# Replacements in a helical minibinder against a Pseudomonas DUF3606 protein

The starting design is a 64-residue minibinder that lays two helices against an acidic face of its target, a DUF3606 domain-containing protein from Pseudomonas. All structures and binding effects here are inferred by computation, not observed.

Target sequence: MSDERIEDCDQARYHAQLAEQLGITLEELEEWMVDEEELLDDAGHITGHAVHFLKSIPLDLRARVRGMAGEYTAHTGVVPLDEV

Starting design: DDDEVIIKIIILIRELRETIRRILNRARKRKNKRDRAYVRRRIRRAIRLTTRKIIRIIREALAQ

Predicted structure:
């Protein structure tokens, strides 16, 4: 089994969990997200995620995103997949 | 029209390059081998997301 195939399955679940916290659909997230990074504490534990959007994101969609922490960045907390 | 499609694709590629540059710059500031595998995963994911968007734009343009 390749790590790439396992990552593909987990990626969809992961994105769905992020979308739920951001208050948007999975399709909206995958359409407008360009990158996601894990936020870590000093001990290396995940404390949340930073989701970066395309600068072309529609204003009406951006206004609906929960947790906006910058012009094109939203933060989430921990998601269930982080605990696995 | 064709000009609008091309502009959308150029913007997507530019944003991908900026994203990869940002990812690599942050990775250079960390001294952890785990960060290298993590960095590769982030870059692969960013490329996949951008590629999917480009393909959709082209398919929609060809369907018209």
């Amino acid at each position: 089994m390749s790590d790439e195939r396992i990552e593909d399955c987990d990626q969809a679940r992961y994105h769905a969990q992020l979308a739920e916290q951001l208050g948007i659909t999975l399709e909206e997230l995958e359409e407008w997200m360009v990158d996601e990074e894990e936020l870590l504490d000093d001990a290396g534990h995940i404390t949340g995620h930073a989701v970066h959007f395309l600068k072309s994101i529609p204003l009406d969609l951006r206004a609906r995103v929960r947790g906006m922490a910058g012009e094109y960045t939203a933060h989430t907390g921990v998601v269930p997949l982080d605990e696995v | 029209d064709d000009d609008e499609v091309i502009i959308k694709i150029i913007i997507l590629i530019r944003e991908l390059r900026e994203t990869i540059r940002r990812i690599l710059n942050r990775a250079r500031k960390r001294k952890n081998k785990r960060d290298r595998a993590y960095v590769r995963r982030r870059i692969r994911r960013a490329i996949r997301l951008t590629t999917r968007k480009i393909i959709r734009i082209i398919r929609e343009a060809l369907a018209q």

On binder helix 1, L12, E15 and E18 gather around the target's L54–K55 loop. T19 and I23 rest on the target strand at V34 and D35, and R26 pairs with its E37.

Binder helix 2 is rich in arginine. R42, R44, R45, R48, R52 and R56 form salt bridges with acidic target residues, Y38 and K53 hydrogen-bond to target backbone, and L49 lies against the target's H15, E30 and M33. All replacements below are in the binder, each made on the running best.

## R26→M/R42→M/A46→S/K53→A

Consider R26→M/R42→M/A46→S/K53→A, which is predicted to worsen binding greatly. The candidate has no reliable placement on the target. It gives up the salt bridges from R26 and R42 to the target's D35–E37 stretch, plus K53's hydrogen bonds to target backbone at E30 and M33. Losing so much positive charge against an acidic surface is a plausible cause, but no single replacement can be blamed.

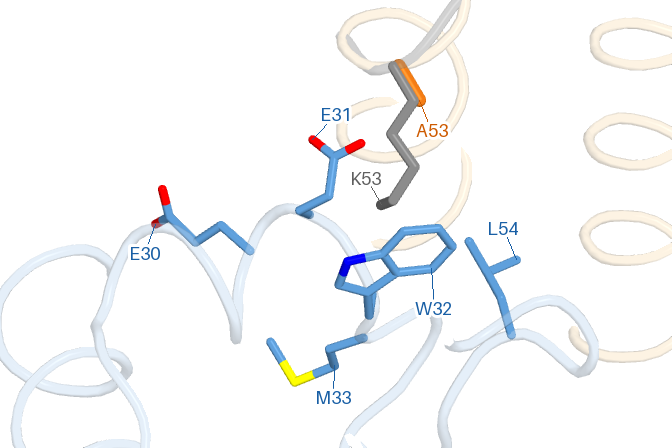
K53→A laid onto the earlier pose near target E30, M33 and L54, with the old side chain gray, the new one orange and target residues blue. Dashes in these pictures mark polar contacts in a single prediction; the text counts only contacts that most of the models share.

## R42→D

For the R42→D variant, binding probably deteriorates. R42 bridges the target's D35 and E37, whereas aspartate holds no lasting contact and is likely repelled by them. Binder R26 picks up D35, but Y38 and K53 each lose a hydrogen bond to target backbone.

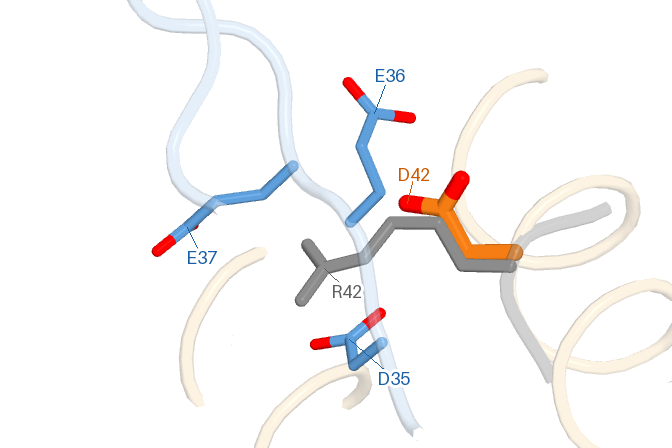
R42→D beside target D35, E36 and E37.

## L12→K/R45→K/A46→E/R52→F

L12→K/R45→K/A46→E/R52→F sharply weakens predicted affinity, and no dependable complex emerges. The candidate puts a charge where L12 meets the target's L54, adds an acid near the target's acidic strand, and alters the arginines paired with target E36 and E30. Any of these could contribute.

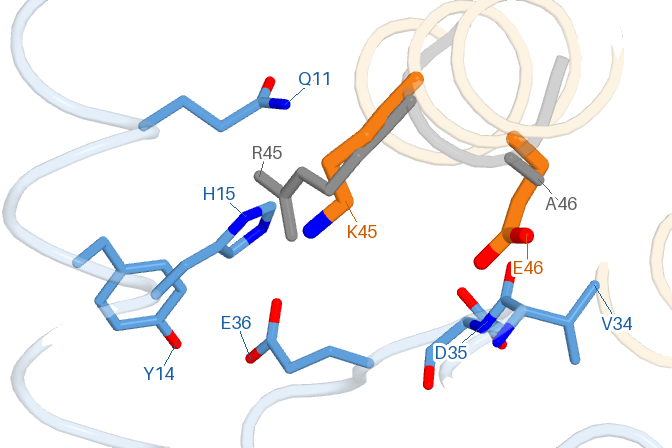
R45→K and A46→E laid onto the earlier pose near target Q11, V34, D35 and E36.

## A46→V

Consider A46→V, which tends to worsen binding in the prediction. Alanine only grazes the target's V34. Valine reaches the target's D35, but binder I23 loses its own contact there, suggesting that the extra bulk crowds the space between the helices and the target strand.

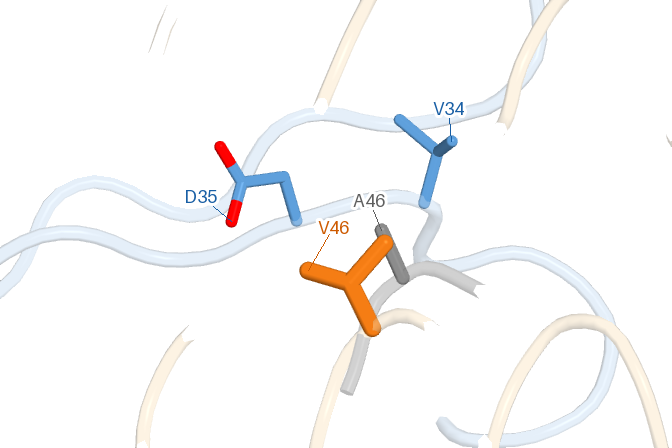
A46→V beside target V34 and D35.

## E15→Q/R26→Y/R41→K/R56→E

With E15→Q/R26→Y/R41→K/R56→E, binding probably deteriorates severely. The model cannot settle on an arrangement. In the running best, E15 hydrogen-bonds to the target's K55 backbone, R26 pairs with target E37, and R41 touches target E7. R56→E also turns a salt bridge with target E31 into a likely repulsion. These effects cannot be separated here.

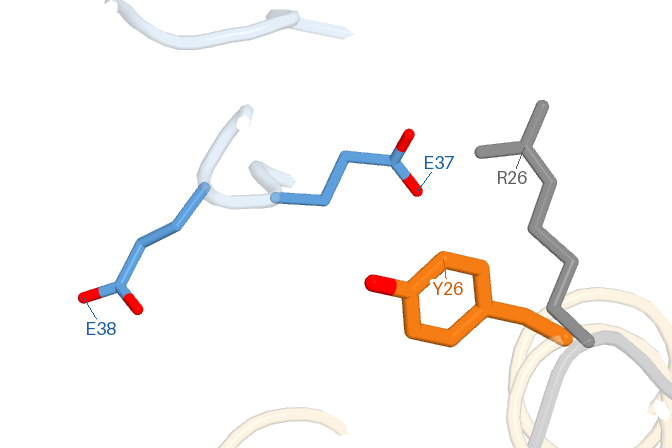
R26→Y laid onto the earlier pose near target E37 and E38.

## R26→T

R26→T improves predicted affinity. The arginine's salt bridge to the target's E37 disappears, and threonine makes no persistent contact in its place, so the contacts do not explain the gain. That bridge is evidently dispensable, perhaps because binder R42 also serves E37. This candidate becomes the running best.

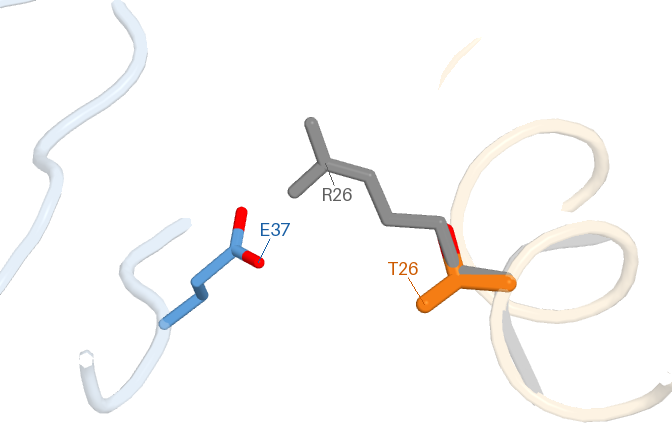
R26→T with target E37.

## E15→Q

Consider E15→Q alone, which is expected to worsen binding greatly. E15 lies against the target's L54 and K55 and hydrogen-bonds to the K55 backbone, while the glutamine candidate cannot be placed with confidence. The two side chains are nearly the same size, which points to the carboxylate as the important feature, probably as a strong hydrogen-bond acceptor beside a positive lysine.

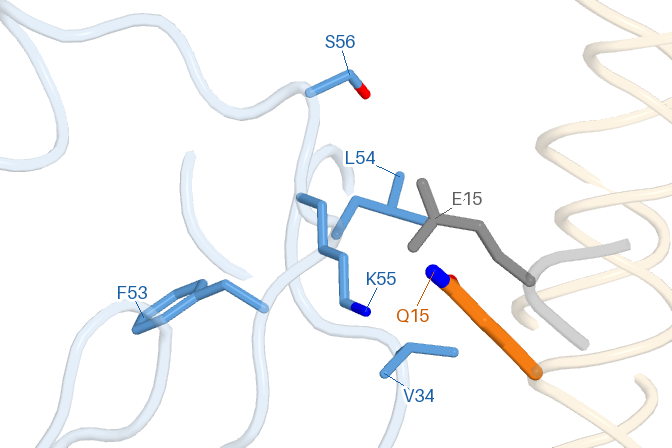
E15→Q near target V34, L54 and K55.

## Y38→A/R44→E/R45→N/K53→A

For the Y38→A/R44→E/R45→N/K53→A variant, binding probably deteriorates. Binder positions 38, 44 and 53 let go of the target, giving up contacts at its E38, its E7 and its E30–M33 stretch. N45 trades arginine's bridge to target E36 for a hydrogen bond to the M33 backbone.

The binder also moves, bringing L49 onto the target's E31 and L54 while L12 leaves L54. The new contacts apparently do not offset the losses.

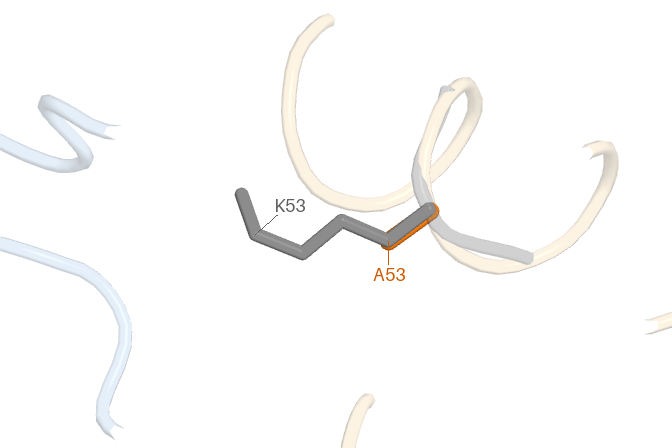
K53→A with the old binder laid onto the new pose and no target residue close enough to draw.

## R52→Y

R52→Y weakens predicted affinity. In the running best, R52 only brushes the target's E30, and tyrosine settles against it. On the other helix, however, E15 and E18 lose their hold on the target's K55. That loss may outweigh the added packing.

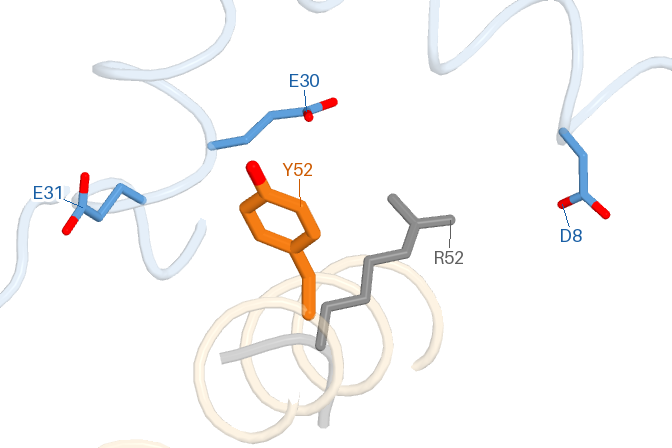
R52→Y near target D8, E30 and E31.

## E15→F

Consider E15→F, which is predicted to worsen binding drastically. No trustworthy pose results. A phenyl ring might seem a good neighbor for the target's L54, but it cannot reproduce glutamate's hydrogen bond to the K55 backbone or its charge.

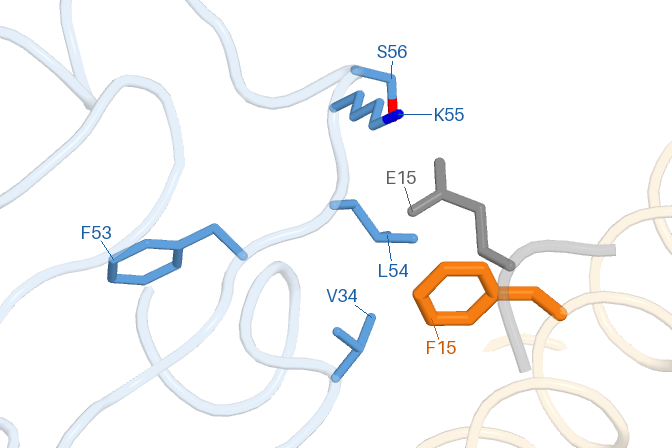
E15→F near target F53, L54 and K55.

## R44→I

For the R44→I variant, binding probably stays about the same. The salt bridge to the target's E7 goes, and isoleucine forms no regular contact. Exposed ion pairs often contribute little because water competes for both partners, which may be the case here. The running best keeps R44.

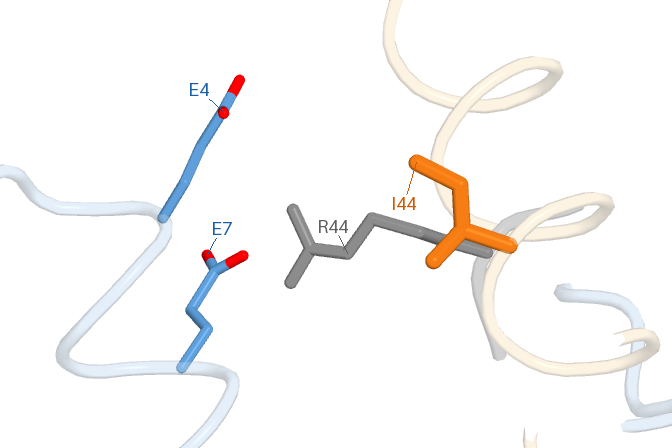
R44→I near target E4 and E7.

## L49→V

L49→V improves predicted affinity. Leucine sits against the target's M33 and V34, whereas the shorter valine meets L54 as the binder reseats. Binder R41 gains a salt bridge to target E7 and a contact with Q11, and R42 gains a hydrogen bond to the E36 backbone.

In exchange, binder L12, R34 and R45 lose contacts with target L54, E38 and E36, respectively. The smaller side chain seems to allow a better overall fit, and this candidate becomes the running best.

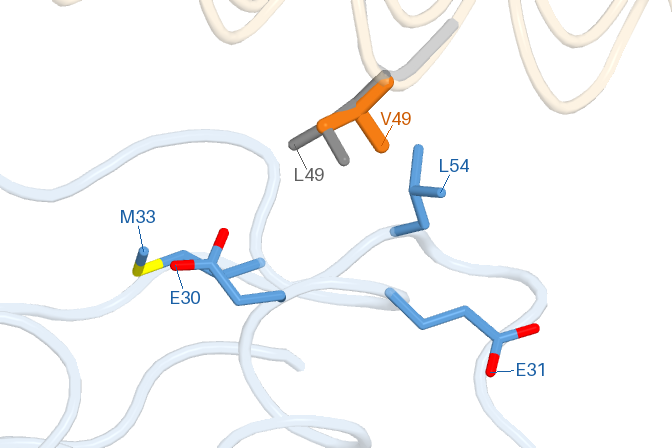
L49→V with the old binder laid onto the new pose, near target E30, M33 and L54.

## T19→V/K31→P/A37→R/R45→N

Consider T19→V/K31→P/A37→R/R45→N, which tends to improve binding in the prediction. V19 swaps threonine's hydroxyl for a methyl and turns a glancing contact with the target's V34 and D35 into real packing. R37 reaches the target's E7, which alanine does not. Position 31, in the binder's loop, stays off the target.

N45 gives up arginine's interactions with target E30 but hydrogen-bonds to the backbone of M33 and V34, a job that suits a short amide. Binder R48 now bonds to the E30 backbone. Credit belongs to the group, especially since R45→N also appears in an earlier, less favorable candidate. All four carry forward into the running best.

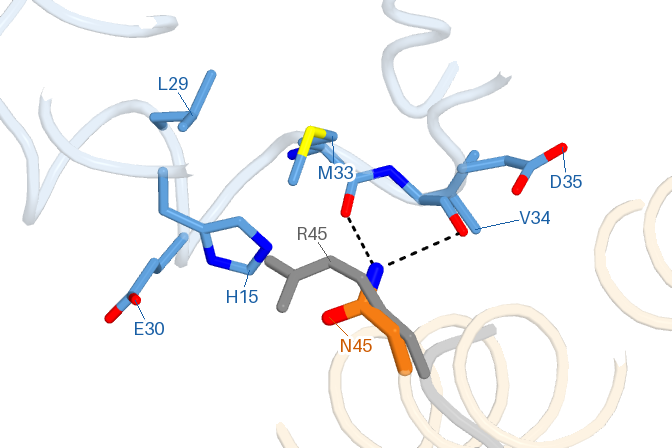
R45→N near target E30, M33 and V34.

## E15→R

For the E15→R variant, binding probably deteriorates severely. Arginine keeps none of glutamate's contacts with the target's L54 and K55, and likely repels the lysine. The binder slides: V19 and I23 leave target D35, and R42 loses E37. New salt bridges from R41 and R44 to target E38 and E7 do not appear to compensate.

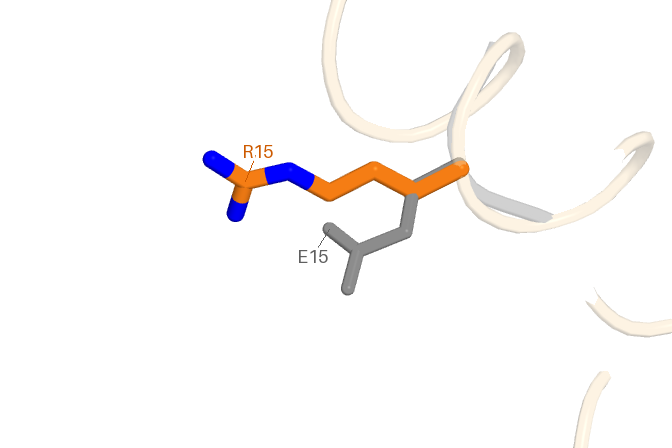
E15→R with the old binder laid onto the new pose and no target residue close enough to draw.

## R52→G

R52→G leaves predicted affinity about as it is. By now R52 has no consistent target contact, and glycine has none either. Glycine generally destabilizes helices, though no cost shows here. R52 stays in the running best.

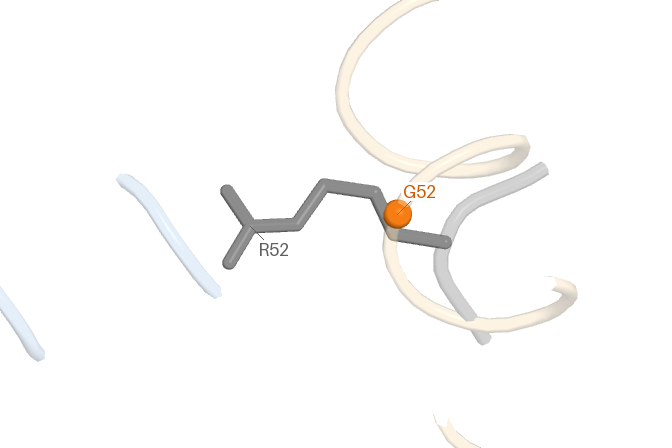
R52→G with no target residue close enough to draw.

## D3→R

Consider D3→R, which is expected to leave binding largely alone. Neither residue engages the target from the start of helix 1, so the extra positive charge has no partner. Binder R48 loses its hydrogen bond to the target's E30 backbone without evident cost. The replacement is not kept.

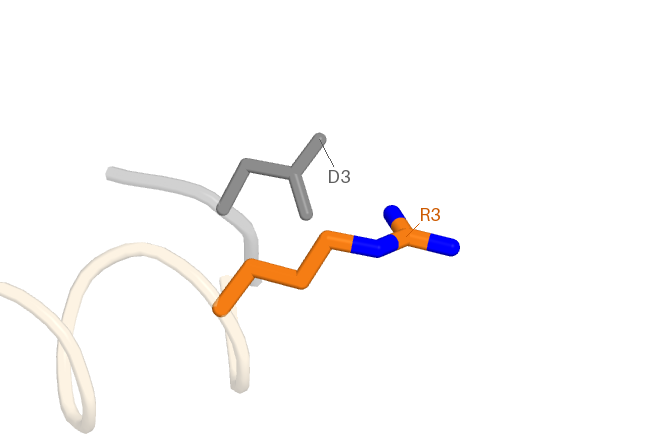
D3→R with no target residue close enough to draw.

## E15→Y

For the E15→Y variant, binding probably deteriorates greatly. Tyrosine still touches the target's L54, but loses K55 and its backbone hydrogen bond. Binder N45 and R48 also lose their hydrogen bonds to target backbone, although K53 gains packing against target E31. This suggests that glutamate helps position both helices.

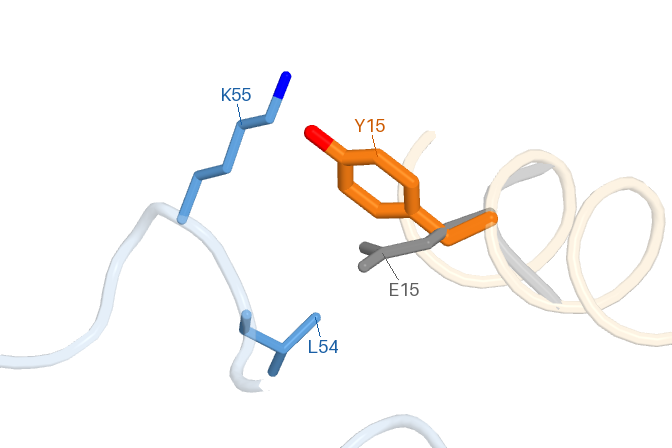
E15→Y with the old binder laid onto the new pose, beside target L54 and K55.

## R41→S

R41→S weakens predicted affinity. Arginine lies along the target's Q11 and pairs with E36, while serine is uncharged and apparently too short to reach either. Binder R48's bond to the target's E30 backbone goes too, but it also disappears harmlessly with D3→R, so R41's own contacts are the likelier explanation.

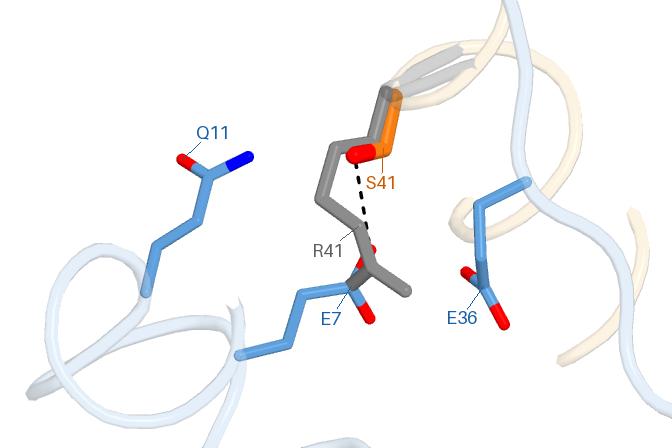
R41→S near target E7, Q11 and E36.

## L12→V/R22→Q/R41→G/A46→M

Consider L12→V/R22→Q/R41→G/A46→M, which is predicted to worsen binding greatly. No convincing complex forms. The candidate removes R22's salt bridges to the target's D35 and E37 and R41's to E36, trims L12 near target L54, and enlarges position 46 beside target V34. The result fits R41→S and A46→V, but cannot be assigned to one replacement.

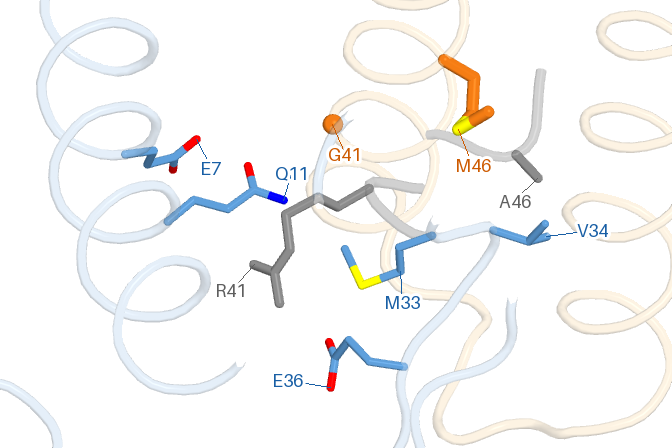
R41→G and A46→M near target Q11, V34 and E36.

## The overall best design

The best design carries T19→V/R26→T/K31→P/A37→R/R45→N/L49→V. It is predicted to bind far better than the start, with a confidently modelled interface.

Final design: DDDEVIIKIIILIRELREVIRRILNTARKRPNKRDRRYVRRRIRNAIRVTTRKIIRIIREALAQ

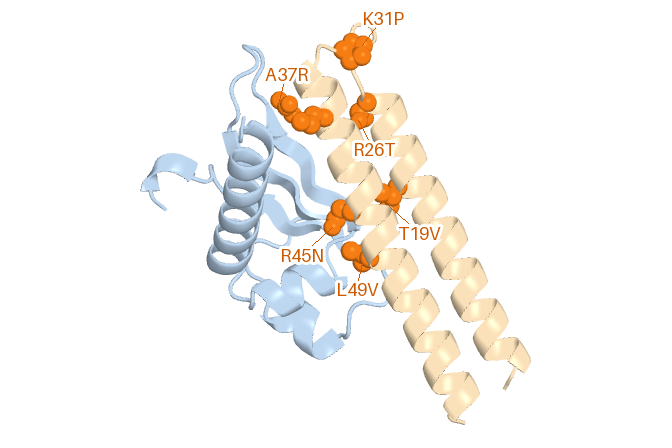
The whole final complex, with the target pale blue, the binder pale orange and the side chains that differ from the start as orange spheres.

## What this target wants from a binder

Above all, the predictions favor glutamate at binder position 15, against the target's L54–K55 loop. Amide, aromatic and basic replacements there all carry a large predicted cost.

They also favor long, positive side chains facing the target's D35–E37 strand. R41 and R42 are supported by single replacements, and R22 joins them in the final model. Binder Y38 at target E38 and K53 at target E31, W32 and L54 flank the site, though neither is tested alone.

In the middle, the predictions favor compact residues: valine at binder position 49 against target L54, and alanine at 46. V19 against target V34 and D35, and N45 bonding to target backbone, fit this picture but are supported only as part of a group.

The changes to avoid are an acid at binder position 42, a short residue at 41, added bulk at 46 and tyrosine at 52. Positive charge seems useful only where it is well placed: the arginines at 44 and 52 can go with little predicted effect, an extra one at 3 adds nothing, and threonine is preferred to arginine at 26.